Student: A tryptophan on the target, oligoribonuclease, sits against both helices of this 65-residue minibinder.

The target sequence is: MSKLDNQNLIWIDLEMTGLDPEKERIIEVATIVTDKDLNILAEGPVLTVHQSNDLLNKMSDWCIKTHTENGLIERVKQSKLTERAVELQTIDFLKQWVPKGASPICGNSVAQDKRFLYKYMPDLADYFHYRHLDVSTLKELARRWKPDMLNAFNKKNTHLALDDIRESIEELKFYRTHFINLEK

The starting binder is: RPLTDAERDEIARSLQYFIYQNRDEFDDAVWSASQTGSGELAFQYMYNAFKEFLEFLKEYLERVQ

Predicted structure:
Amino acid sequence: MSKLDNQNLIWIDLEMTGLDPEKERIIEVATIVTDKDLNILAEGPVLTVHQSNDLLNKMSDWCIKTHTENGLIERVKQSKLTERAVELQTIDFLKQWVPKGASPICGNSVAQDKRFLYKYMPDLADYFHYRHLDVSTLKELARRWKPDMLNAFNKKNTHLALDDIRESIEELKFYRTHFINLEK
Amino acid sequence: RPLTDAERDEIARSLQYFIYQNRDEFDDAVWSASQTGSGELAFQYMYNAFKEFLEFLKEYLERVQ
């Protein structure tokens, strides 16, 4: 058990077939664990969930275009992992670093990710503390209270799961330095 | 010809997903547009935020018409 610590933070990103968890499904899960100071301790596996061609063909044309261009559709078709297998492998990674229930769910707009997790990966959803560490909350405050500061942060938004997580972590570091004004 | 219900639904679903994917960029574009005092510059901020989707929409409409 490398560096198990109840102050470590679980950062997560999901890719989905669309926005409505009643109709859409999870297709990729990635996680990163940081310490309390936002240093990356471990990058988890990027796990692609197999979904049927019927499900994939029902995505909007824009969603199909986007996931095809980044190679995700092909990985979904080739994957042999079920939603449950992805859930379990993700938990197996996380339990090496963070006790169950210790970390809030961390990322950008995590309420959307949590909706999908509660429905399709409930054991993973229960692995988090009930609170959220949503970087977009700080962005909303920064937009209202210090909007000129936001112009200095450049986000690539590549839609690749680990890269998107790394950018969320860097965004929070940016706010720690320029918006929260801690002594670091 | 008018778009069918299915074609209209497809455009709406694609637009909703595009906006969600790019929500930070759109919020920044709306803010920038609101600060210029120039309709021409405001239009340019908004156009740049939608440009990729508008190109997709043009291609889609060419296919179905």
């Amino acid at each position: 058990m490398s560096k198990l610590d109840n102050q470590n933070l679980i950062w997560i990103d999901l890719e989905m077939t669309g926005l409505d968890p009643e109709k859409e499904r999870i297709i990729e899960v990635a996680t990163i664990v940081t310490d309390k100071d936002l240093n990356i301790l471990a990058e988890g596996p990027v796990l692609t969930v197999h979904q049927s061609n019927d499900l994939l063909n029902k995505m909007s044309d824009w969603c199909i275009k986007t996931h095809t261009e980044n190679g995700l559709i092909e990985r979904v078709k080739q994957s042999k992992l079920t939603e449950r297998a992805v859930e379990l492998q993700t938990i197996d990674f996380l339990k090496q670093w963070v006790p169950k229930g210790a970390s809030p769910i961390c990322g950008n707009s995590v309420a959307q990710d949590k909706r999908f997790l509660y429905k399709y990966m409930p054991d993973l959803a229960d692995y988090f503390h009930y609170r959220h560490l949503d970087v977009s909350t700080l962005k909303e405050l920064a937009r209202r209270w210090k909007p000129d500061m936001l112009n200095a942060f450049n986000k690539k938004n590549t839609h690749l799961a680990l890269d998107d997580i790394r950018e969320s972590i860097e965004e929070l570091k940016f706010y720690r330095t320029h918006f929260i004004n801690l002594e670091k | 010809r008018p778009l069918t219900d299915a074609e209209r639904d497809e455009i709406a679903r694609s637009l909703q997903y595009f906006i969600y994917q790019n929500r930070d960029e759109f919020d920044d574009a709306v803010w920038s547009a609101s600060q210029t005092g120039s309709g021409e510059l405001a239009f340019q901020y908004m156009y740049n935020a939608f440009k990729e989707f508008l190109e997709f929409l043009k291609e889609y409409l060419e296919r179905v018409q």

What surrounds that tryptophan?

Tutor: The target's Trp62 meets binder residues Ser14, Tyr17, Phe18 and Gln21 on helix 1, and Glu52, Phe53 and Phe56 on helix 2. Every structure and binding effect here comes from computation rather than experiment. Each round is compared with the baseline, the best design so far.

Student: Would the Phe56 to Arg variant outcompete the starting binder?

Tutor: No, it is predicted to lose. Phe56 rests against the target's Asp61, Trp62 and Lys65, whereas the arginine variant cannot be placed reliably. A positive charge probably makes a poor substitute for a ring beside that lysine.

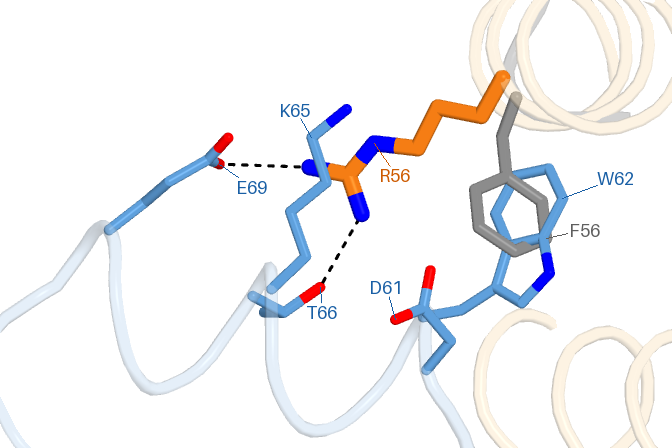
Phe56 to Arg near the target's Asp61, Trp62 and Lys65, with the old side chain gray, the new one orange and target residues blue. These views use one predicted model apiece and draw its polar contacts as dashes; some don't hold up in repeat predictions, and the text doesn't count them.

Student: Is Ser14 to Thr with Asp27 to Lys better, worse or the same?

Tutor: Far worse, by prediction. Ser14 hydrogen-bonds to the target's backbone at Asp61 and Trp62, and Asp27 forms a salt bridge with its Arg143. The variant has no dependable pose. Crowding by threonine's methyl or repulsion of the lysine could be responsible.

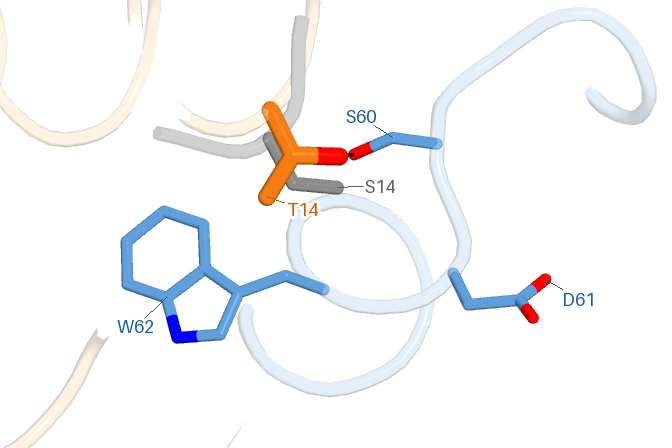
Ser14 to Thr beside the target's Ser60, Asp61 and Trp62.

Student: Is binding preserved, improved or reduced following Arg13 to Val and Phe18 to Ile?

Tutor: Predicted binding is reduced. Arg13 hydrogen-bonds to the backbone of the target's Lys58, and Phe18 lies against its Trp62. The new contacts are uncertain, but either shorter, branched side chain might fall short of its partner.

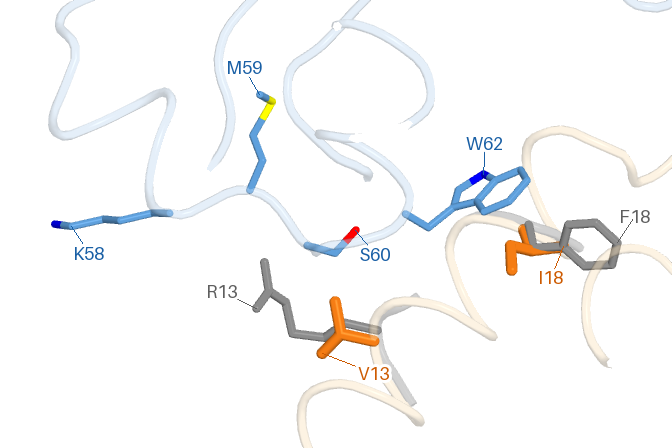
Arg13 to Val and Phe18 to Ile, with the target's Lys58, Ser60 and Trp62.

Student: Would Glu10 to Asp beat the baseline?

Tutor: Yes, it is expected to, and it is carried forward. On helix 1, both acids touch the target's Ser60 and hydrogen-bond to its Asp61 backbone, despite the like charge. The shorter one may let the binder settle closer: Ser14 gains a hydrogen bond to the target's Ser60, and binder Tyr60 now meets the target's Asp61.

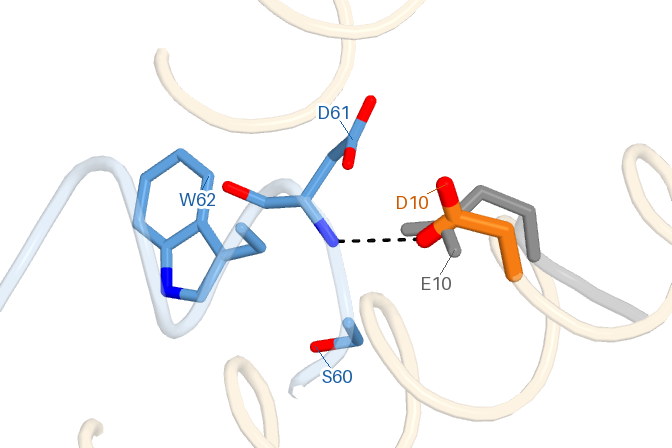
Glu10 to Asp beside the target's Ser60, Asp61 and Trp62.

Student: Is Arg23 to Gln better, worse or the same?

Tutor: About the same in the model, so the baseline stays. Arg23, on helix 1, hydrogen-bonds to the target's Ser109, while glutamine finds no lasting partner. That bond apparently contributes little.

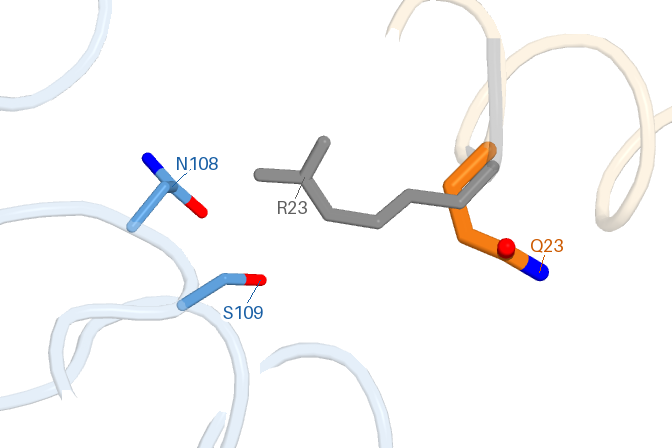
Arg23 to Gln near the target's Asn108 and Ser109.

Student: What happens to binding following Glu52 to Phe?

Tutor: It is predicted to be roughly preserved, and the substitution is not kept. Glutamate lies against the target's Trp62, but phenylalanine only grazes it, so the extra ring seems to find little useful surface.

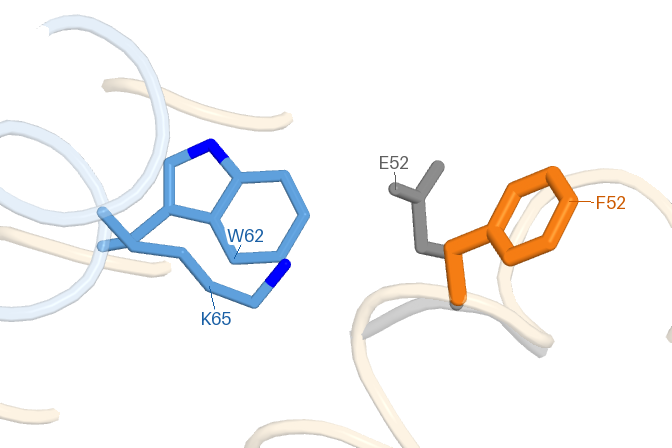
Glu52 to Phe near the target's Trp62 and Lys65.

Student: Would Asp10 to Val with Arg13 to Tyr outcompete the baseline?

Tutor: No, it is expected to lose badly. Asp10 bonds to the target's Asp61 backbone and Arg13 touches its Ser60; with both replaced, no trustworthy arrangement emerges. Valine's side chain cannot hydrogen-bond, though the bulky tyrosine may also contribute.

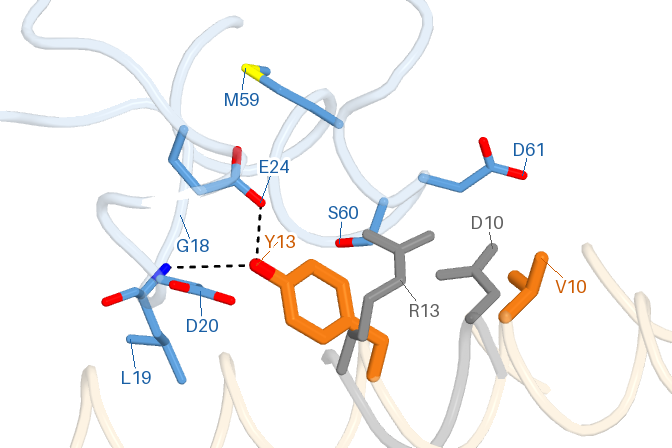
Asp10 to Val and Arg13 to Tyr, with the target's Leu19, Met59, Ser60 and Asp61.

Student: Is Tyr17 to Phe with Glu52 to Pro better, worse or the same?

Tutor: Better, as computed, and both enter the baseline. Tyr17 hydrogen-bonds to the target's His67. Phenylalanine packs against that histidine instead, keeping the contacts with the target's Gly18, Leu19, Trp62 and Cys63. Pro52 hardly reaches the tryptophan, and binder Glu25 gains contact with the target's Asn157. The largely nonpolar pocket may prefer a plain ring, but neither substitution can be credited alone.

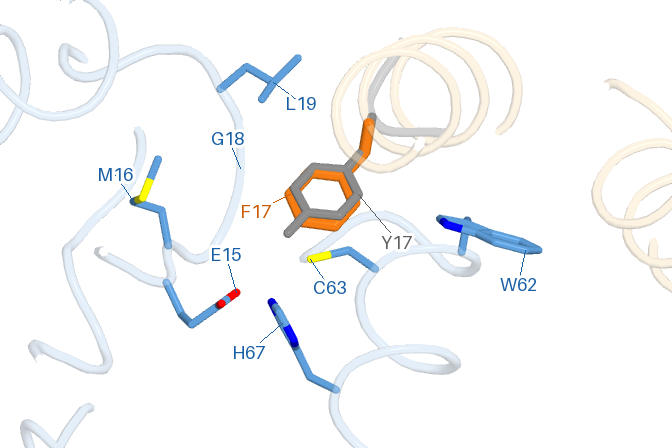
Tyr17 to Phe among the target's Gly18, Leu19, Trp62, Cys63 and His67.

Student: Is binding preserved, improved or reduced after Phe18 to Tyr and Phe56 to Asn?

Tutor: Reduced, in the prediction. Tyr18 still meets the target's Trp62. Asn56 touches the target's Trp62 and Lys65, and hydrogen-bonds to its Asp61 where the ring packed. Binder Phe17 also loses its histidine contact. Perhaps the new bond cannot repay the lost aromatic surface, although Tyr18 may share the blame.

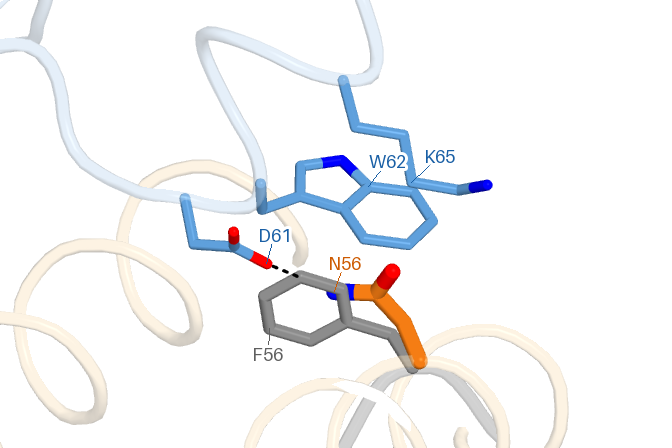
Phe56 to Asn beside the target's Asp61, Trp62 and Lys65.

Student: Would Phe26 to Val win against the baseline?

Tutor: Yes, it is predicted to win, and it is kept. Neither side chain at this helix 1 position holds a steady contact with the target, so the contacts do not explain the gain.

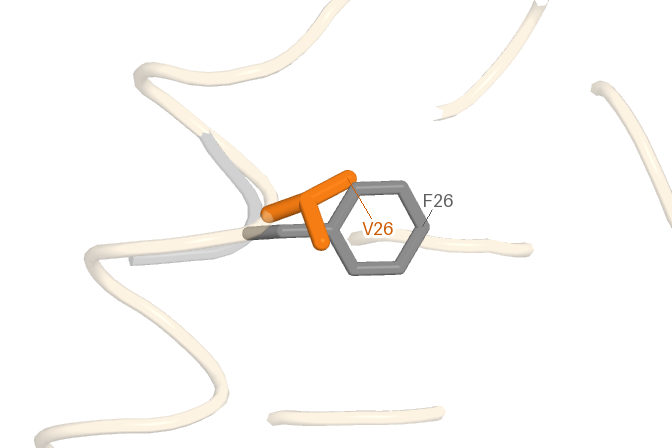
Phe26 to Val, with no target residue close enough to draw.

Student: How does Ser14 to Gln compare with the baseline?

Tutor: It is computed to be far worse. Serine tucks against the target's Trp62 and hydrogen-bonds to its Ser60 and the backbone of Asp61 and Trp62. With glutamine, the binder's placement becomes uncertain. There is probably room here only for a small side chain.

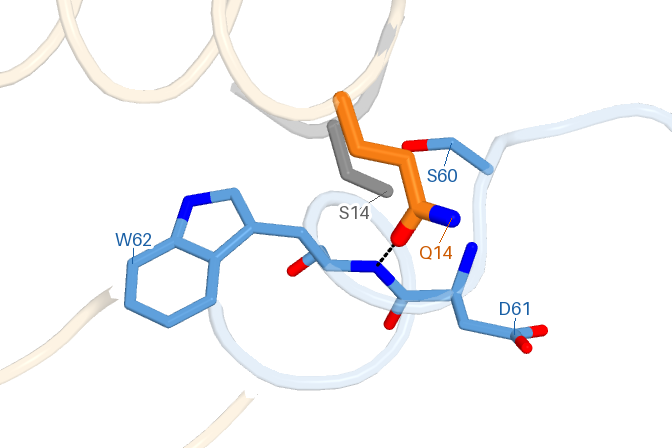
Ser14 to Gln beside the target's Ser60, Asp61 and Trp62.

Student: How does binding fare following Asp24 to Pro and Phe56 to Gln?

Tutor: Modelled binding is greatly reduced. Asp24 forms salt bridges with the target's Lys139 and Lys155, whereas proline just touches its Asn157 and could distort helix 1. Gln56 hydrogen-bonds to the target's Asp61 and still meets its Trp62 and Lys65, but binder Phe53 loses the tryptophan. Either substitution could be costly.

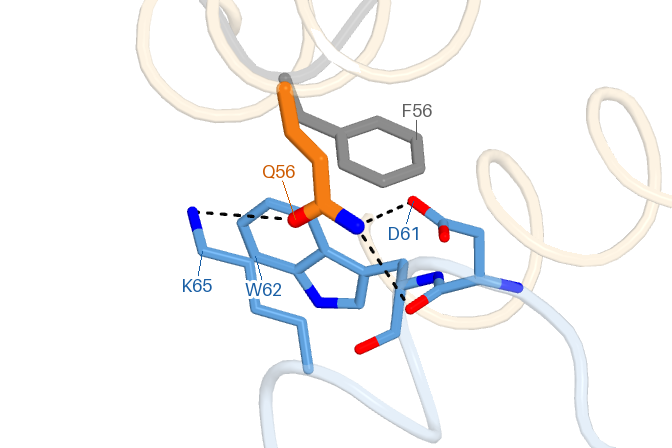
Phe56 to Gln beside the target's Asp61, Trp62 and Lys65.

Student: Would Asp10 to Ser outcompete the baseline?

Tutor: No, it is predicted to lose by a wide margin. Serine keeps the backbone bond to the target's Asp61, adds one to its side chain and removes the like charge. However, binder Arg63 loses its salt bridge to that same residue. Attractive local chemistry may be outweighed by shifts elsewhere.

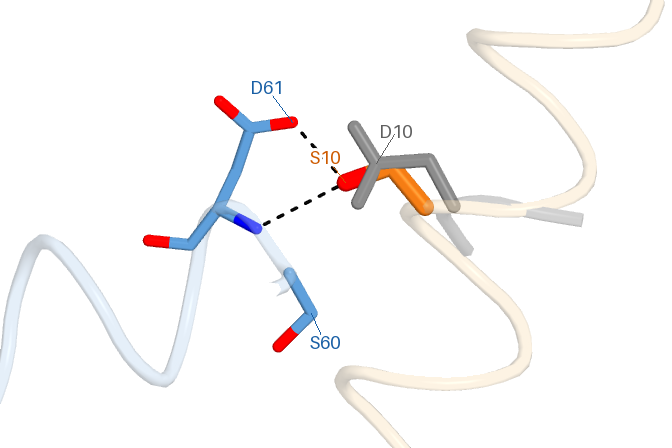
Asp10 to Ser beside the target's Ser60 and Asp61.

Student: Is Gly39 to Pro better, worse or the same?

Tutor: Worse, according to the model. Neither residue at this helix 2 position steadily touches the target. Elsewhere, binder Trp31 leaves the target's Arg144 while Asp27 gains a salt bridge to its Arg143, so the contacts give no clear explanation. Proline may strain the backbone.

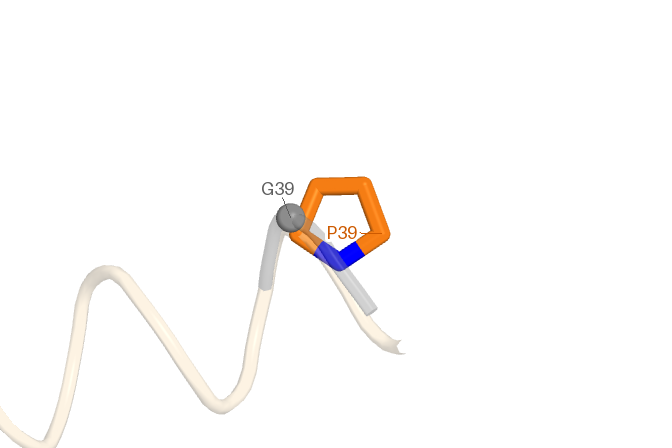
Gly39 to Pro, with no target residue near enough to show.

Student: Is binding preserved, improved or reduced following Arg23 to Glu?

Tutor: It is expected to be reduced. Arginine now hydrogen-bonds to the target's Asn108 backbone and Ser109, and packs against the latter. Glutamate retains only the Ser109 bond. Since neutral glutamine is tolerated on an earlier baseline, the negative charge is a likelier problem than the missing arginine.

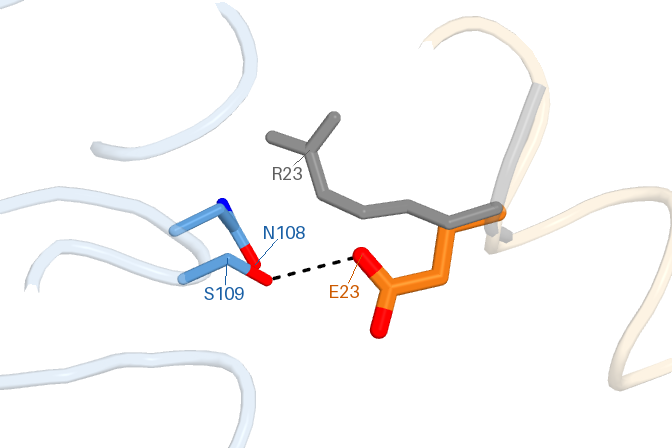
Arg23 to Glu near the target's Asn108 and Ser109.

Student: Would Phe18 to Glu with Asp28 to Trp beat the baseline?

Tutor: No, the prediction puts it far behind. Glu18 still touches the target's Trp62 and adds a hydrogen bond. Position 28, on helix 1, trades salt bridges with the target's Lys139 and Arg143 for packing against its Leu150, Phe153 and Lys155. Binder Phe17 also loses the target's Gly18 and Leu19, suggesting that the pair unseats the helix.

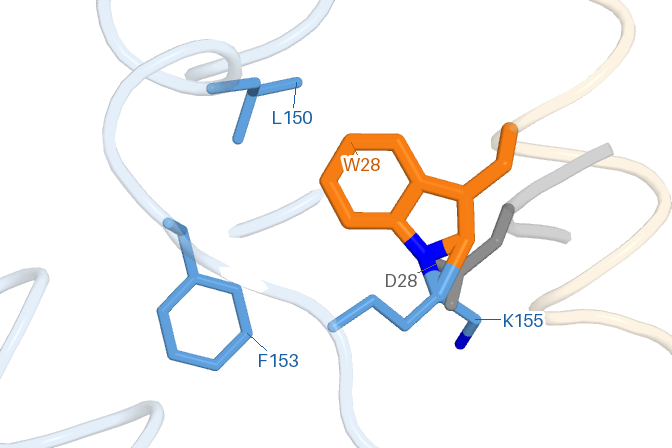
Asp28 to Trp near the target's Leu150, Phe153 and Lys155, with the old binder laid onto the new pose.

Student: Is Phe17 to Val better, worse or the same?

Tutor: Worse, by prediction. Valine keeps contact with the target's Trp62 and Cys63 but misses its Gly18, Leu19 and His67. It seems too small to span the pocket that a ring fills.

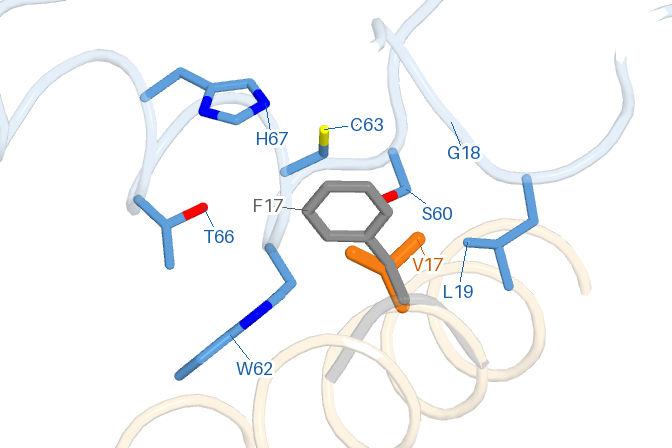
Phe17 to Val among the target's Gly18, Leu19, Trp62, Cys63 and His67.

Student: What becomes of binding after Phe56 to Met?

Tutor: Computed binding is sharply reduced. Methionine reaches the target's Trp62 and Lys65 but no longer its Asp61, and binder Phe53 loses contact with the tryptophan. Being hydrophobic appears insufficient; the flat ring may also support its neighbor's packing.

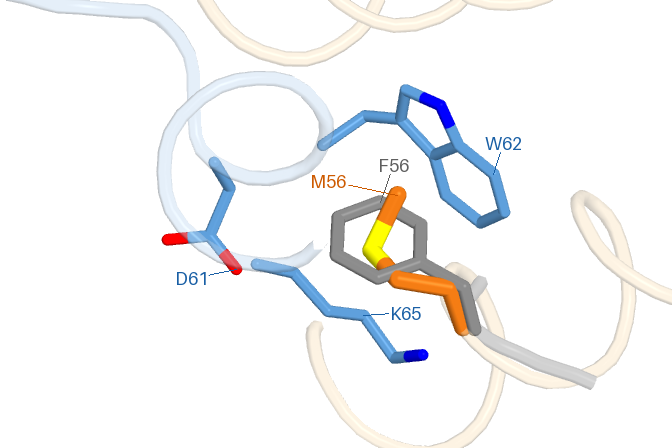
Phe56 to Met beside the target's Asp61, Trp62 and Lys65.

Student: Which design comes out best overall?

Tutor: The one carrying Glu10 to Asp, Tyr17 to Phe, Phe26 to Val and Glu52 to Pro. It is predicted to bind far better than the start, with a confidently modelled interface.

Its sequence is: RPLTDAERDDIARSLQFFIYQNRDEVDDAVWSASQTGSGELAFQYMYNAFKPFLEFLKEYLERVQ

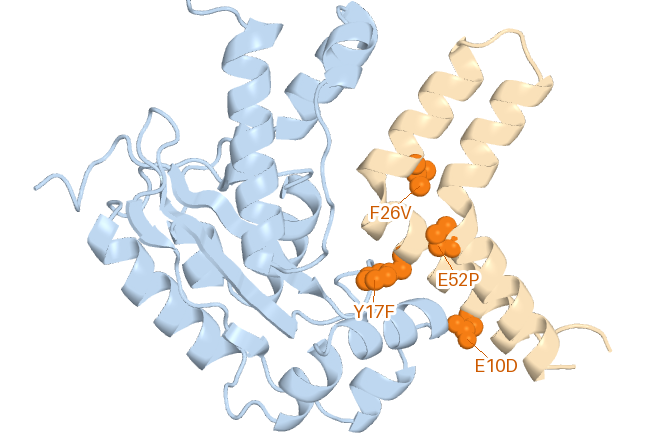
The whole final complex, with the target pale blue, the binder pale orange and side chains that differ from the start as orange spheres.

Student: What does this target want from a binder?

Tutor: The predictions favor aromatic rings around the target's Trp62, supplied by binder positions 17, 18, 53 and 56. The evidence is clearest at 17 and 56, where single substitutions that remove the ring do worse. Against the target's Ser60 to Trp62 stretch, they favor short hydrogen-bonding side chains: aspartate at binder position 10, ahead of glutamate or serine, and serine at 14.

Farther along helix 1, they favor keeping Asp24 and Asp28 opposite the target's Lys139, Arg143 and Lys155, though those acids are only replaced in paired substitutions. Valine is preferred to phenylalanine at binder position 26 for unexplained reasons, and position 52 is tolerant. On the binder, the predictions advise against extra bulk at 14, a negative charge at 23, proline at 39, and giving up the ring at 17 or 56.